Nanobody mutations against a bacterial DUF1330 domain-containing protein

The target is a bacterial DUF1330 domain-containing protein, with the sequence: MSAYVIADITVNDLERYEDYKKLAPPAIAAYGGKYVARGGKAEKLEGNWEPGRVIILEFESVEKAKQFIDSPEYREARALRHKTATSKIIVVEGL

The starting binder is this nanobody (both chains are numbered sequentially, without an antibody scheme): DVQLQASGGGSVQAGGSLRLSCVASQNLDSDSTMGWYRQVPGSQRERVALIDYYVKEYAGSVEGRFTISRDNAKNSIYLQMNNLKPEDSAVYYCRAFGGDKYWGQGTQVTVSS

All structures and binding effects described here are computed, and none has been measured.

Trial 1. Suppose the binder receives Ser32→Asn in CDR1, Asp52→Asn in CDR2 and Lys101→Tyr in CDR3. Asp52 rests against target Leu14, while the others make no lasting contact. What happens to binding?

Prediction: It likely improves greatly, and this becomes the best design so far. Tyr101 lies against target Glu18 and Lys22 and hydrogen-bonds to the Asp19 side chain and the Glu18 and Asp19 backbone. Asn32 makes no steady contact, and Asn52 grazes Leu14. Tyrosine's new hold on the target helix is a plausible cause, though it is not tested alone.

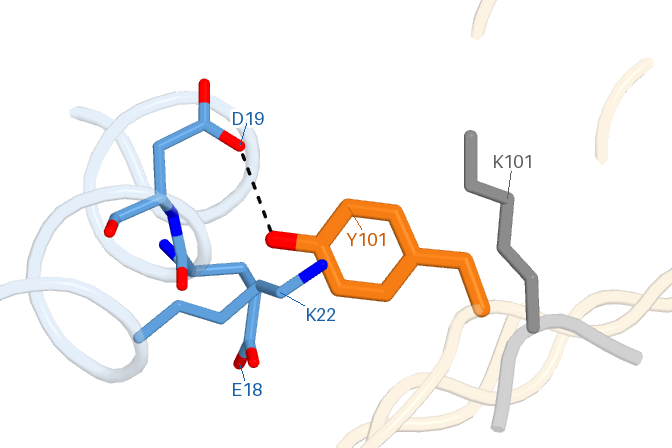
Lys101→Tyr beside target Glu18, Asp19 and Lys22, with the old side chain gray, the new one orange and target residues blue. In every panel, a dashed line is a polar contact in that particular model; the text follows the consensus of the predictions, so the two can differ.

Trial 2. Would Asp31→Arg, Thr33→Tyr and Asn52→Val make the binder better? In CDR1, Asp31 forms salt bridges with target Lys21, Arg38 and Arg53, and Thr33 touches Leu14 and hydrogen-bonds to Glu18. Asn52 skims Leu14.

Prediction: Probably not; it looks far worse, with no reliable bound arrangement. Arginine would bring positive charge into an already positive patch, and tyrosine may crowd the helix.

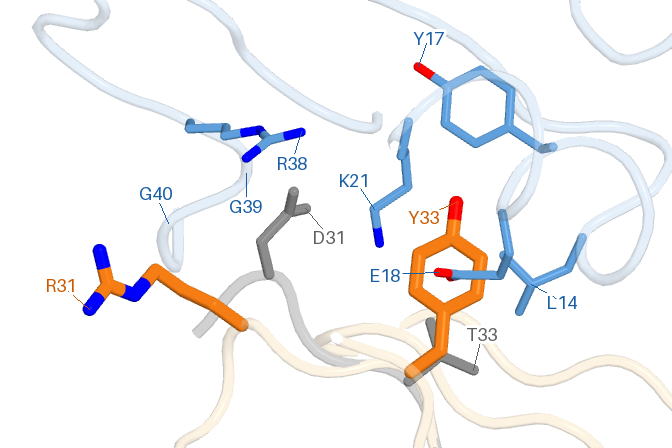
Asp31→Arg and Thr33→Tyr overlaid on the earlier pose, near target Leu14, Glu18, Lys21 and Arg38.

Trial 3. Choose one label for Leu50→Glu, Tyr54→Thr and Tyr101→Arg: beneficial, detrimental or neutral. In CDR2, Leu50 touches target Leu14 and Glu15, while Tyr54 touches Val11, Gly52 and Arg53, hydrogen-bonding to the last. Tyr101 holds Glu18, Asp19 and Lys22.

Prediction: Strongly detrimental. The model cannot place this binder with confidence. Two aromatic rings disappear, and binder Glu50 would face a like charge in target Glu15; either could contribute.

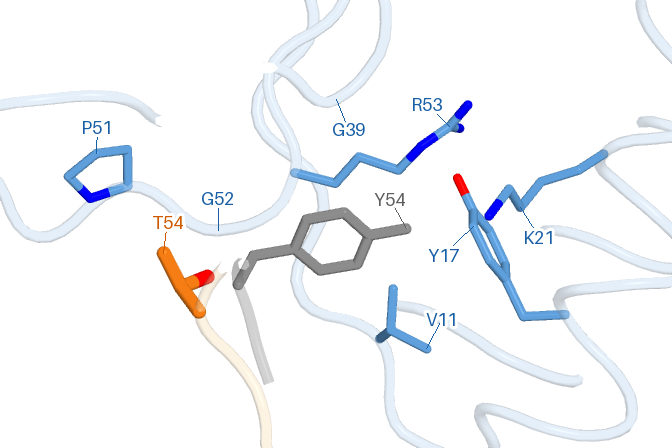
Tyr54→Thr overlaid on the earlier pose, near target Val11, Gly52 and Arg53.

Trial 4. Is the combination of Tyr53→Pro, Gly99→Arg and Tyr101→Val neutral for binding? Binder Tyr53 leans on target Lys41, Gly99 brushes Lys22, and Tyr101 spans Glu18, Asp19 and Lys22.

Prediction: No, it is detrimental. Pro53 still meets Lys41, but neither Arg99 nor Val101 keeps a steady contact. Valine probably lacks tyrosine's reach, and target Lys22 may repel the arginine.

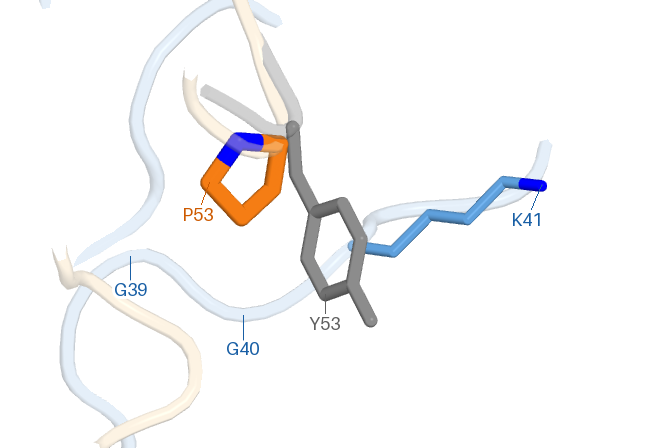
Tyr53→Pro beside target Gly39, Gly40 and Lys41.

Trial 5. Do Leu28→Ile, Tyr53→Leu and Gly99→Asp strengthen binding? Leu28, in CDR1, has no regular target partner, Tyr53 touches target Lys41, and Gly99 just reaches Lys22.

Prediction: Yes, binding strengthens, and all three mutations join the best design so far. Leu53 fits against target Gly40 and Lys41, the Asp99 backbone hydrogen-bonds to Lys22, and Ile28 makes no steady contact. Binder Phe97 gains contact with target Glu15, although Asp31 lets go of Arg38. A snugger fit at the target loop and an acid near Lys22 may both help.

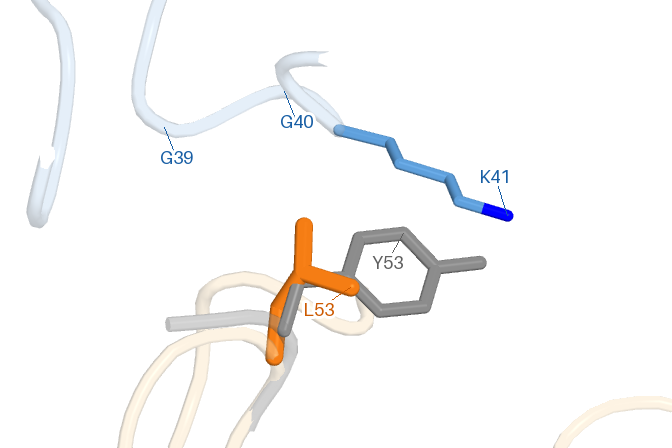
Tyr53→Leu beside target Gly39, Gly40 and Lys41.

Trial 6. If you don't mind my asking, does Leu50→Met reduce the binder's hold? Leu50 sits against target Leu14 and Glu15.

Prediction: Yes, the hold is reduced. Met50 touches the same residues, but binder Tyr54 shifts toward target Gly39 and Gly52, losing its Val11 contact and its hydrogen bond to Lys21. Leucine's branched shape may seat CDR2 better than flexible methionine does.

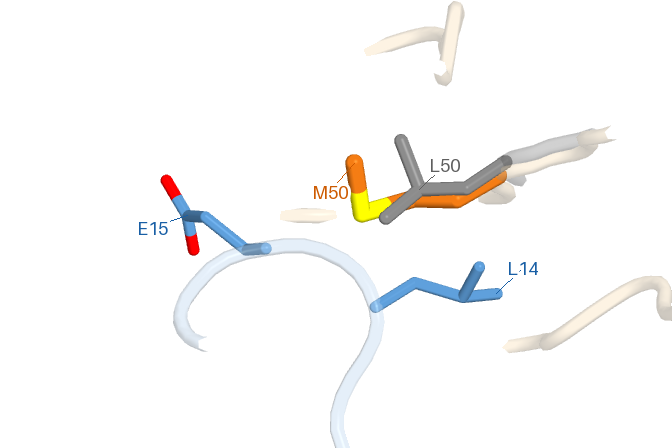
Leu50→Met beside target Leu14 and Glu15.

Trial 7. Suppose Leu53→Phe, Tyr54→Phe and Tyr101→Phe are introduced. Leu53 touches target Gly40 and Lys41, Tyr54 touches Val11 and Arg53 and hydrogen-bonds to Lys21, and Tyr101 hydrogen-bonds to Glu18 and Asp19. How does binding respond?

Prediction: It probably weakens sharply. Phe53 keeps only Lys41, Phe54 lies against target Gly39, Gly52 and Arg53, and Phe101 rests on Glu18 and Lys22. The tyrosines' hydrogen bonds are gone, suggesting that their hydroxyls matter on this polar surface.

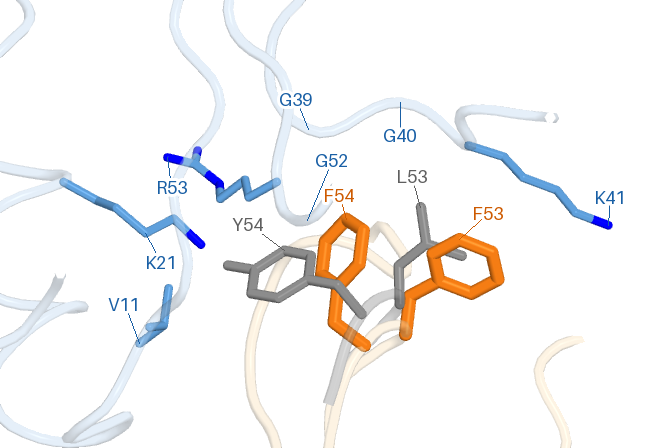
Tyr54→Phe and Leu53→Phe near target Val11, Lys21, Gly40, Lys41 and Arg53.

Trial 8. Would Asp31→Asn improve the binder? Asp31 pairs with the charges of target Lys21 and Arg53 and touches Gly39.

Prediction: Probably not; it looks worse. Asn31 keeps a backbone hydrogen bond to Lys21 and adds one to the Gly39 backbone, but the salt bridges vanish, and binder Tyr54 loses Val11 and Lys21. Since the shape hardly changes, the missing charge is the likely cause.

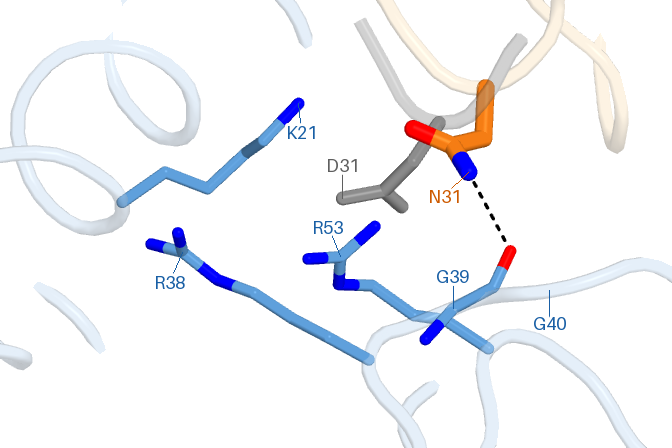
Asp31→Asn near target Lys21, Arg38, Gly39 and Arg53.

Trial 9. Are Glu57→Ser, Phe97→Gly and Gly98→Ala together beneficial, detrimental or neutral? Glu57, in CDR2, touches target Leu14. In CDR3, Phe97 covers Glu15 and Glu18, and Gly98 grazes Glu18 and Lys22.

Prediction: Severely detrimental. Ser57 still touches Leu14 and Ala98 skims Lys22, but Gly97 has no lasting contact, and binder Thr33 and Tyr37 lose hydrogen bonds to the helix. Removing the ring may leave a gap that unsettles its neighbours.

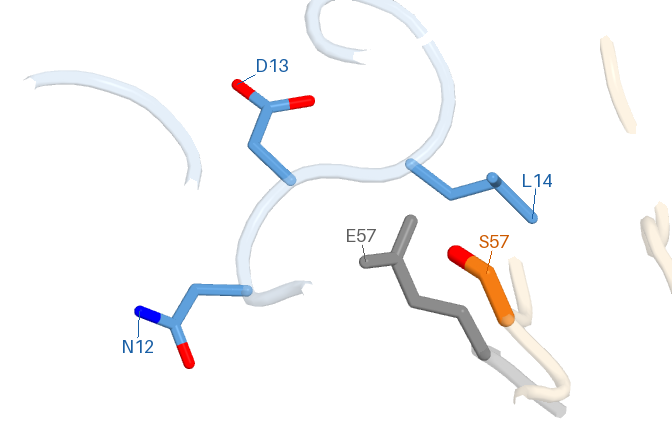
Glu57→Ser beside target Asn12, Asp13 and Leu14.

Trial 10. Is Phe97→Trp a neutral change for binding? Phe97 lies across target Glu15 and Glu18.

Prediction: No, it is detrimental. Trp97 keeps only Glu18. Binder Tyr37 no longer packs against Glu15, and Tyr101 loses its packing on Glu18 and its bond to the Asp19 backbone. The larger ring seems to disturb both tyrosines.

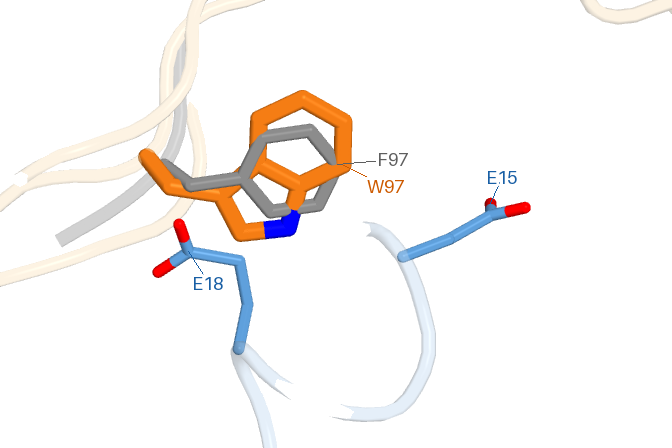
Phe97→Trp beside target Glu15 and Glu18.

Trial 11. Does Val55→Gly, in CDR2, strengthen binding? Val55 presses against target Leu14.

Prediction: Yes, binding strengthens, and Gly55 is carried into the best design so far. It makes only glancing contact with Leu14, so the contacts do not explain the gain. Glycine might let the loop turn with less strain.

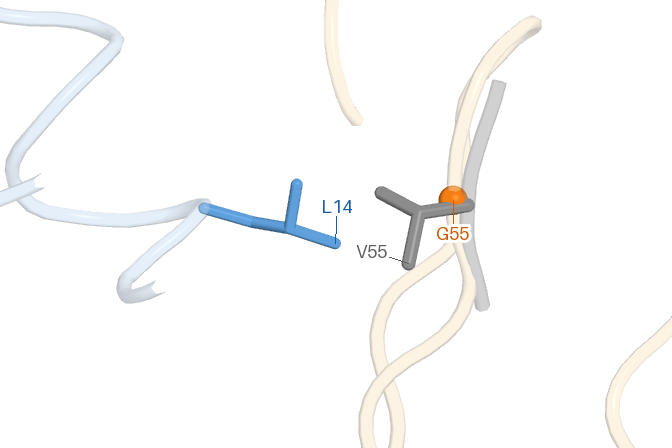
Val55→Gly beside target Leu14.

Trial 12. May I ask whether Gly55→Ala, Phe97→Ser and Gly98→Val loosen the binder's hold? Gly55 brushes target Leu14, Phe97 covers Glu15 and Glu18, and Gly98 skims Glu18 and Lys22.

Prediction: Yes, the hold loosens. Ala55 and Val98 make only faint contact. Ser97 hydrogen-bonds to Glu18 and Lys22 but leaves Glu15, which also loses its salt bridge with binder Arg95. The new bonds apparently cannot offset these losses.

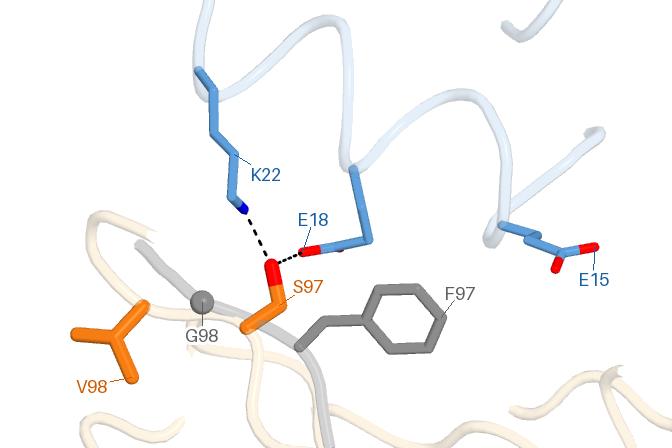
Phe97→Ser and Gly98→Val near target Glu15, Glu18 and Lys22.

Trial 13. Suppose the binder takes Asn32→Gly, Phe97→Pro and Asp99→Glu. Asn32 now hydrogen-bonds to target Glu18, Phe97 rests on Glu15 and Glu18, and the Asp99 backbone bonds to Lys22. What becomes of binding?

Prediction: It probably falls steeply. Gly32 and Pro97 have no stable partners, Glu99 hardly reaches Lys22, and binder Arg95 loses Glu15. Each mutation gives up a hold on the same helix, so the costs may add up.

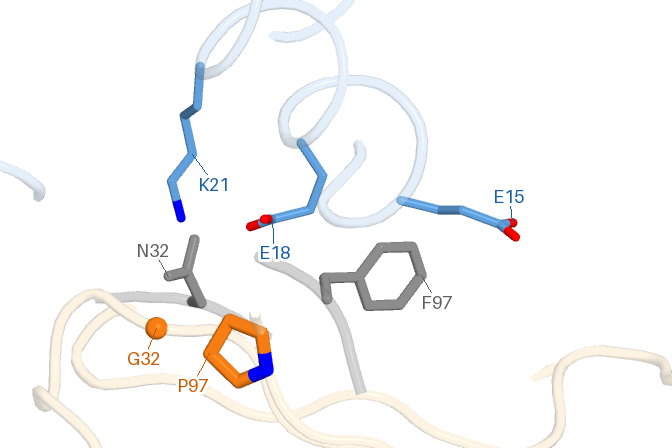
Phe97→Pro and Asn32→Gly near target Glu15, Glu18 and Lys21.

Trial 14. Would Asp31→Trp, Asn52→Gln and Arg95→His give a better binder? Asp31 forms salt bridges with target Lys21 and Arg53, Arg95 in CDR3 pairs with Glu15, and Asn52 lightly touches Leu14, Glu18 and Lys21.

Prediction: Probably not; it looks much worse, and no dependable pose emerges. Bulky tryptophan and mostly uncharged histidine are unlikely to preserve those charge pairs.

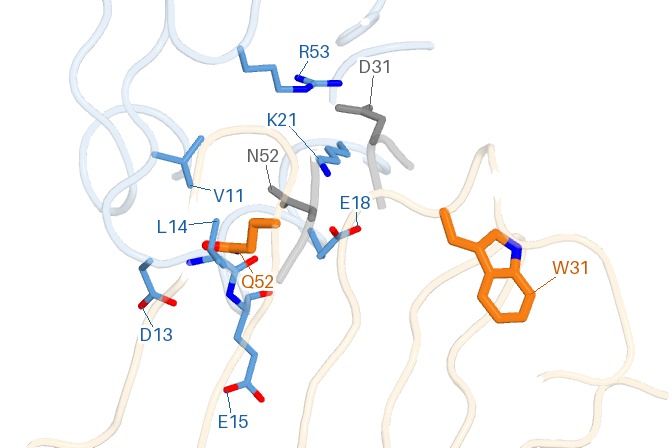
Asp31→Trp and Asn52→Gln overlaid on the earlier pose, near target Leu14, Glu18, Lys21 and Arg53.

Trial 15. Which label fits Asp31→Glu, Asn52→Ser and Tyr54→Val: beneficial, detrimental or neutral? Asp31 pairs with target Lys21 and Arg53, Asn52 grazes the helix, and Tyr54 touches Val11 and Arg53 while bonding to Lys21.

Prediction: Detrimental. Glu31 preserves the salt bridges, Ser52 rests on Leu14, and Val54 still touches Val11 and Arg53. However, position 54 no longer bonds to Lys21, binder Asn32 loses Glu18 and Leu53 loses Lys41. Keeping the charge at 31 appears insufficient when its neighbours change.

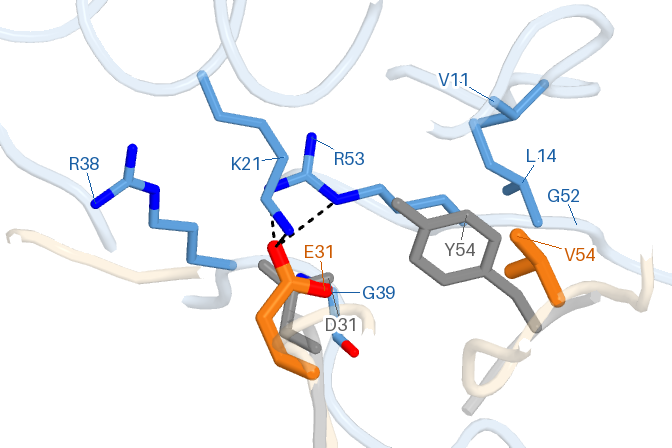
Asp31→Glu and Tyr54→Val near target Val11, Lys21, Gly39 and Arg53.

Trial 16. Is the set Asn52→Ser, Glu57→Met and Phe97→Ser neutral for binding? Asn52 brushes the target helix, Glu57 hydrogen-bonds to the Leu14 backbone near the like-charged Asp13, and Phe97 covers Glu15 and Glu18.

Prediction: No, it is highly detrimental. Ser52 skims Leu14, Met57 touches Asp13 and Leu14 without the hydrogen bond, and Ser97 bonds to Glu18. Binder Asn32, Arg95 and Asp99 lose their polar links to the helix, which probably outweighs any relief of charge repulsion.

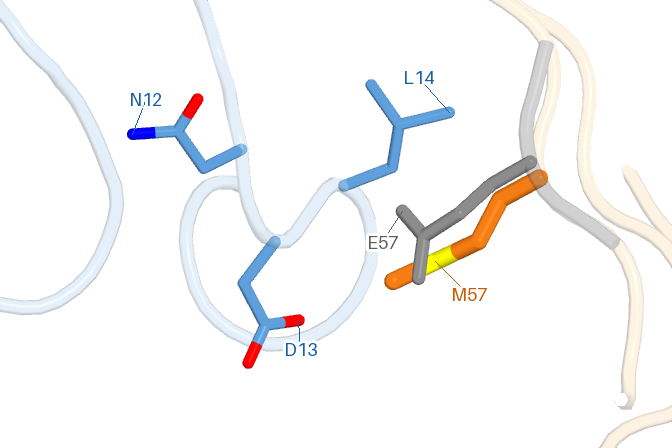
Glu57→Met beside target Asn12, Asp13 and Leu14.

Trial 17. Does Asn52→Gly strengthen binding? Asn52 is only in faint contact with target Leu14, Glu18 and Lys21.

Prediction: No, binding gets weaker. Gly52 just grazes Leu14. Binder Asn32 switches from Glu18 to Lys21, Leu53 leaves Lys41, and Tyr54 loses its bond to Lys21. Asparagine may therefore work indirectly, by positioning its neighbours.

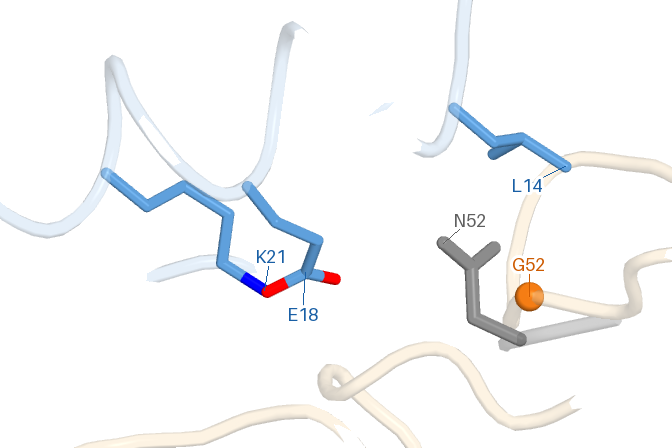
Asn52→Gly near target Leu14, Glu18 and Lys21.

Trial 18. Might I ask whether Lys56→Tyr, Arg95→Pro and Phe97→Arg reduce the binder's hold? Lys56, in CDR2, skims target Leu14, Arg95 pairs with Glu15, and Phe97 lies on Glu15 and Glu18.

Prediction: Yes, the hold is greatly reduced. Tyr56 remains marginal, Pro95 has no steady partner, and Arg97 touches Glu18 without forming a salt bridge. Proline removes a charge pair and may distort the base of CDR3.

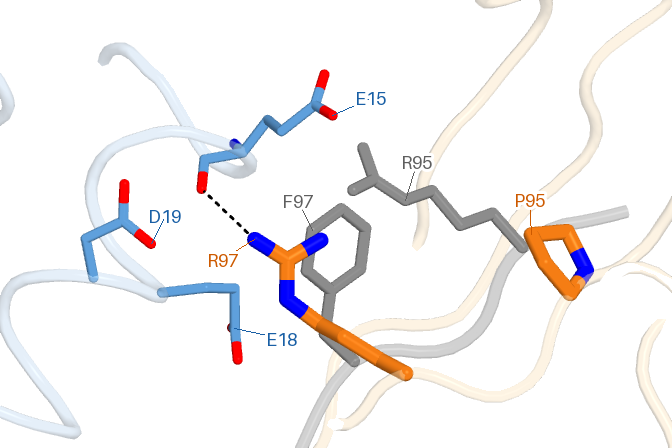
Phe97→Arg and Arg95→Pro near target Glu15, Glu18 and Asp19.

Trial 19. Suppose Glu57→Gln, Phe97→Ile and Tyr101→Phe are introduced. Glu57 bonds to the target Leu14 backbone near Asp13, Phe97 covers Glu15 and Glu18, and Tyr101 holds Glu18, Asp19 and Lys22. What happens to binding?

Prediction: It probably weakens a great deal. Gln57 keeps its bond without the like-charge pairing, but Ile97 touches only Glu18, Phe101 loses steady contact, and binder Arg95 parts from Glu15. The CDR3 losses probably dominate.

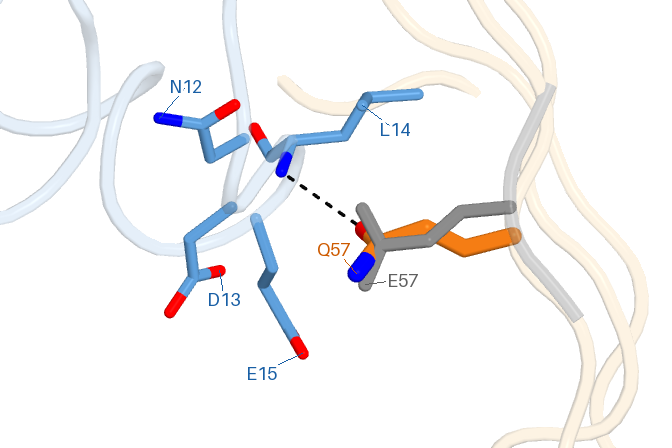
Glu57→Gln beside target Asp13, Leu14 and Glu15.

The best design overall comes from trial 11 and carries Leu28→Ile, Ser32→Asn, Asp52→Asn, Tyr53→Leu, Val55→Gly, Gly99→Asp and Lys101→Tyr. It is predicted to bind far better than the starting nanobody, with a confidently modelled interface. Its sequence is: DVQLQASGGGSVQAGGSLRLSCVASQNIDSDNTMGWYRQVPGSQRERVALINLYGKEYAGSVEGRFTISRDNAKNSIYLQMNNLKPEDSAVYYCRAFGDDYYWGQGTQVTVSS

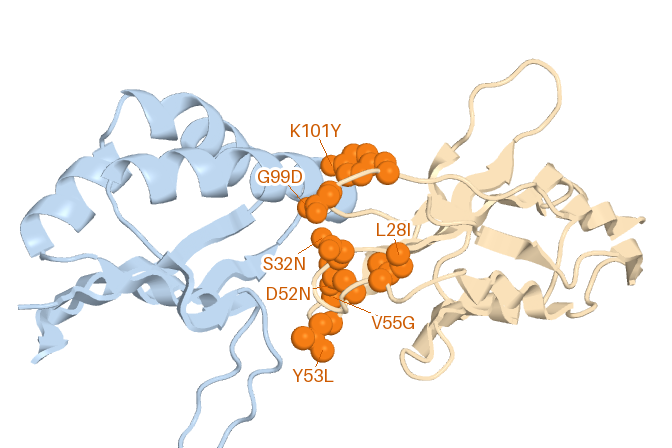
The final complex, with the target pale blue, the binder pale orange and side chains that differ from the start as orange spheres.

The predictions favor a binder that combines packing with polar bonds along the target helix from Leu14 to Lys22. Binder Leu50 covers Leu14 and Glu15, and Phe97 covers Glu15 and Glu18. Arg95 and framework Tyr37 bond to Glu15, Asn32 and Thr33 to Glu18, and the Asp99 backbone to Lys22. Position 101 appears to want tyrosine, whose ring packs while its hydroxyl can hydrogen-bond.

Beside the helix, the predictions favor an acid at binder position 31 facing target Lys21 and Arg53, tyrosine at 54 against Val11, Lys21 and Arg53, and leucine at 53 against Gly40 and Lys41. Asn52 and Gly55 are preferred despite making little contact themselves.

Single mutations argue against neutralizing Asp31, replacing Leu50 with methionine, enlarging Phe97 to tryptophan or trimming Asn52 to glycine. Combined mutations suggest, less firmly, avoiding smaller or nonaromatic residues at 97, loss of Arg95, and loss of the hydroxyls at 54 and 101. Whether removing Glu57's charge near target Asp13 would improve predicted binding remains open, since it is only tried alongside changes to Phe97.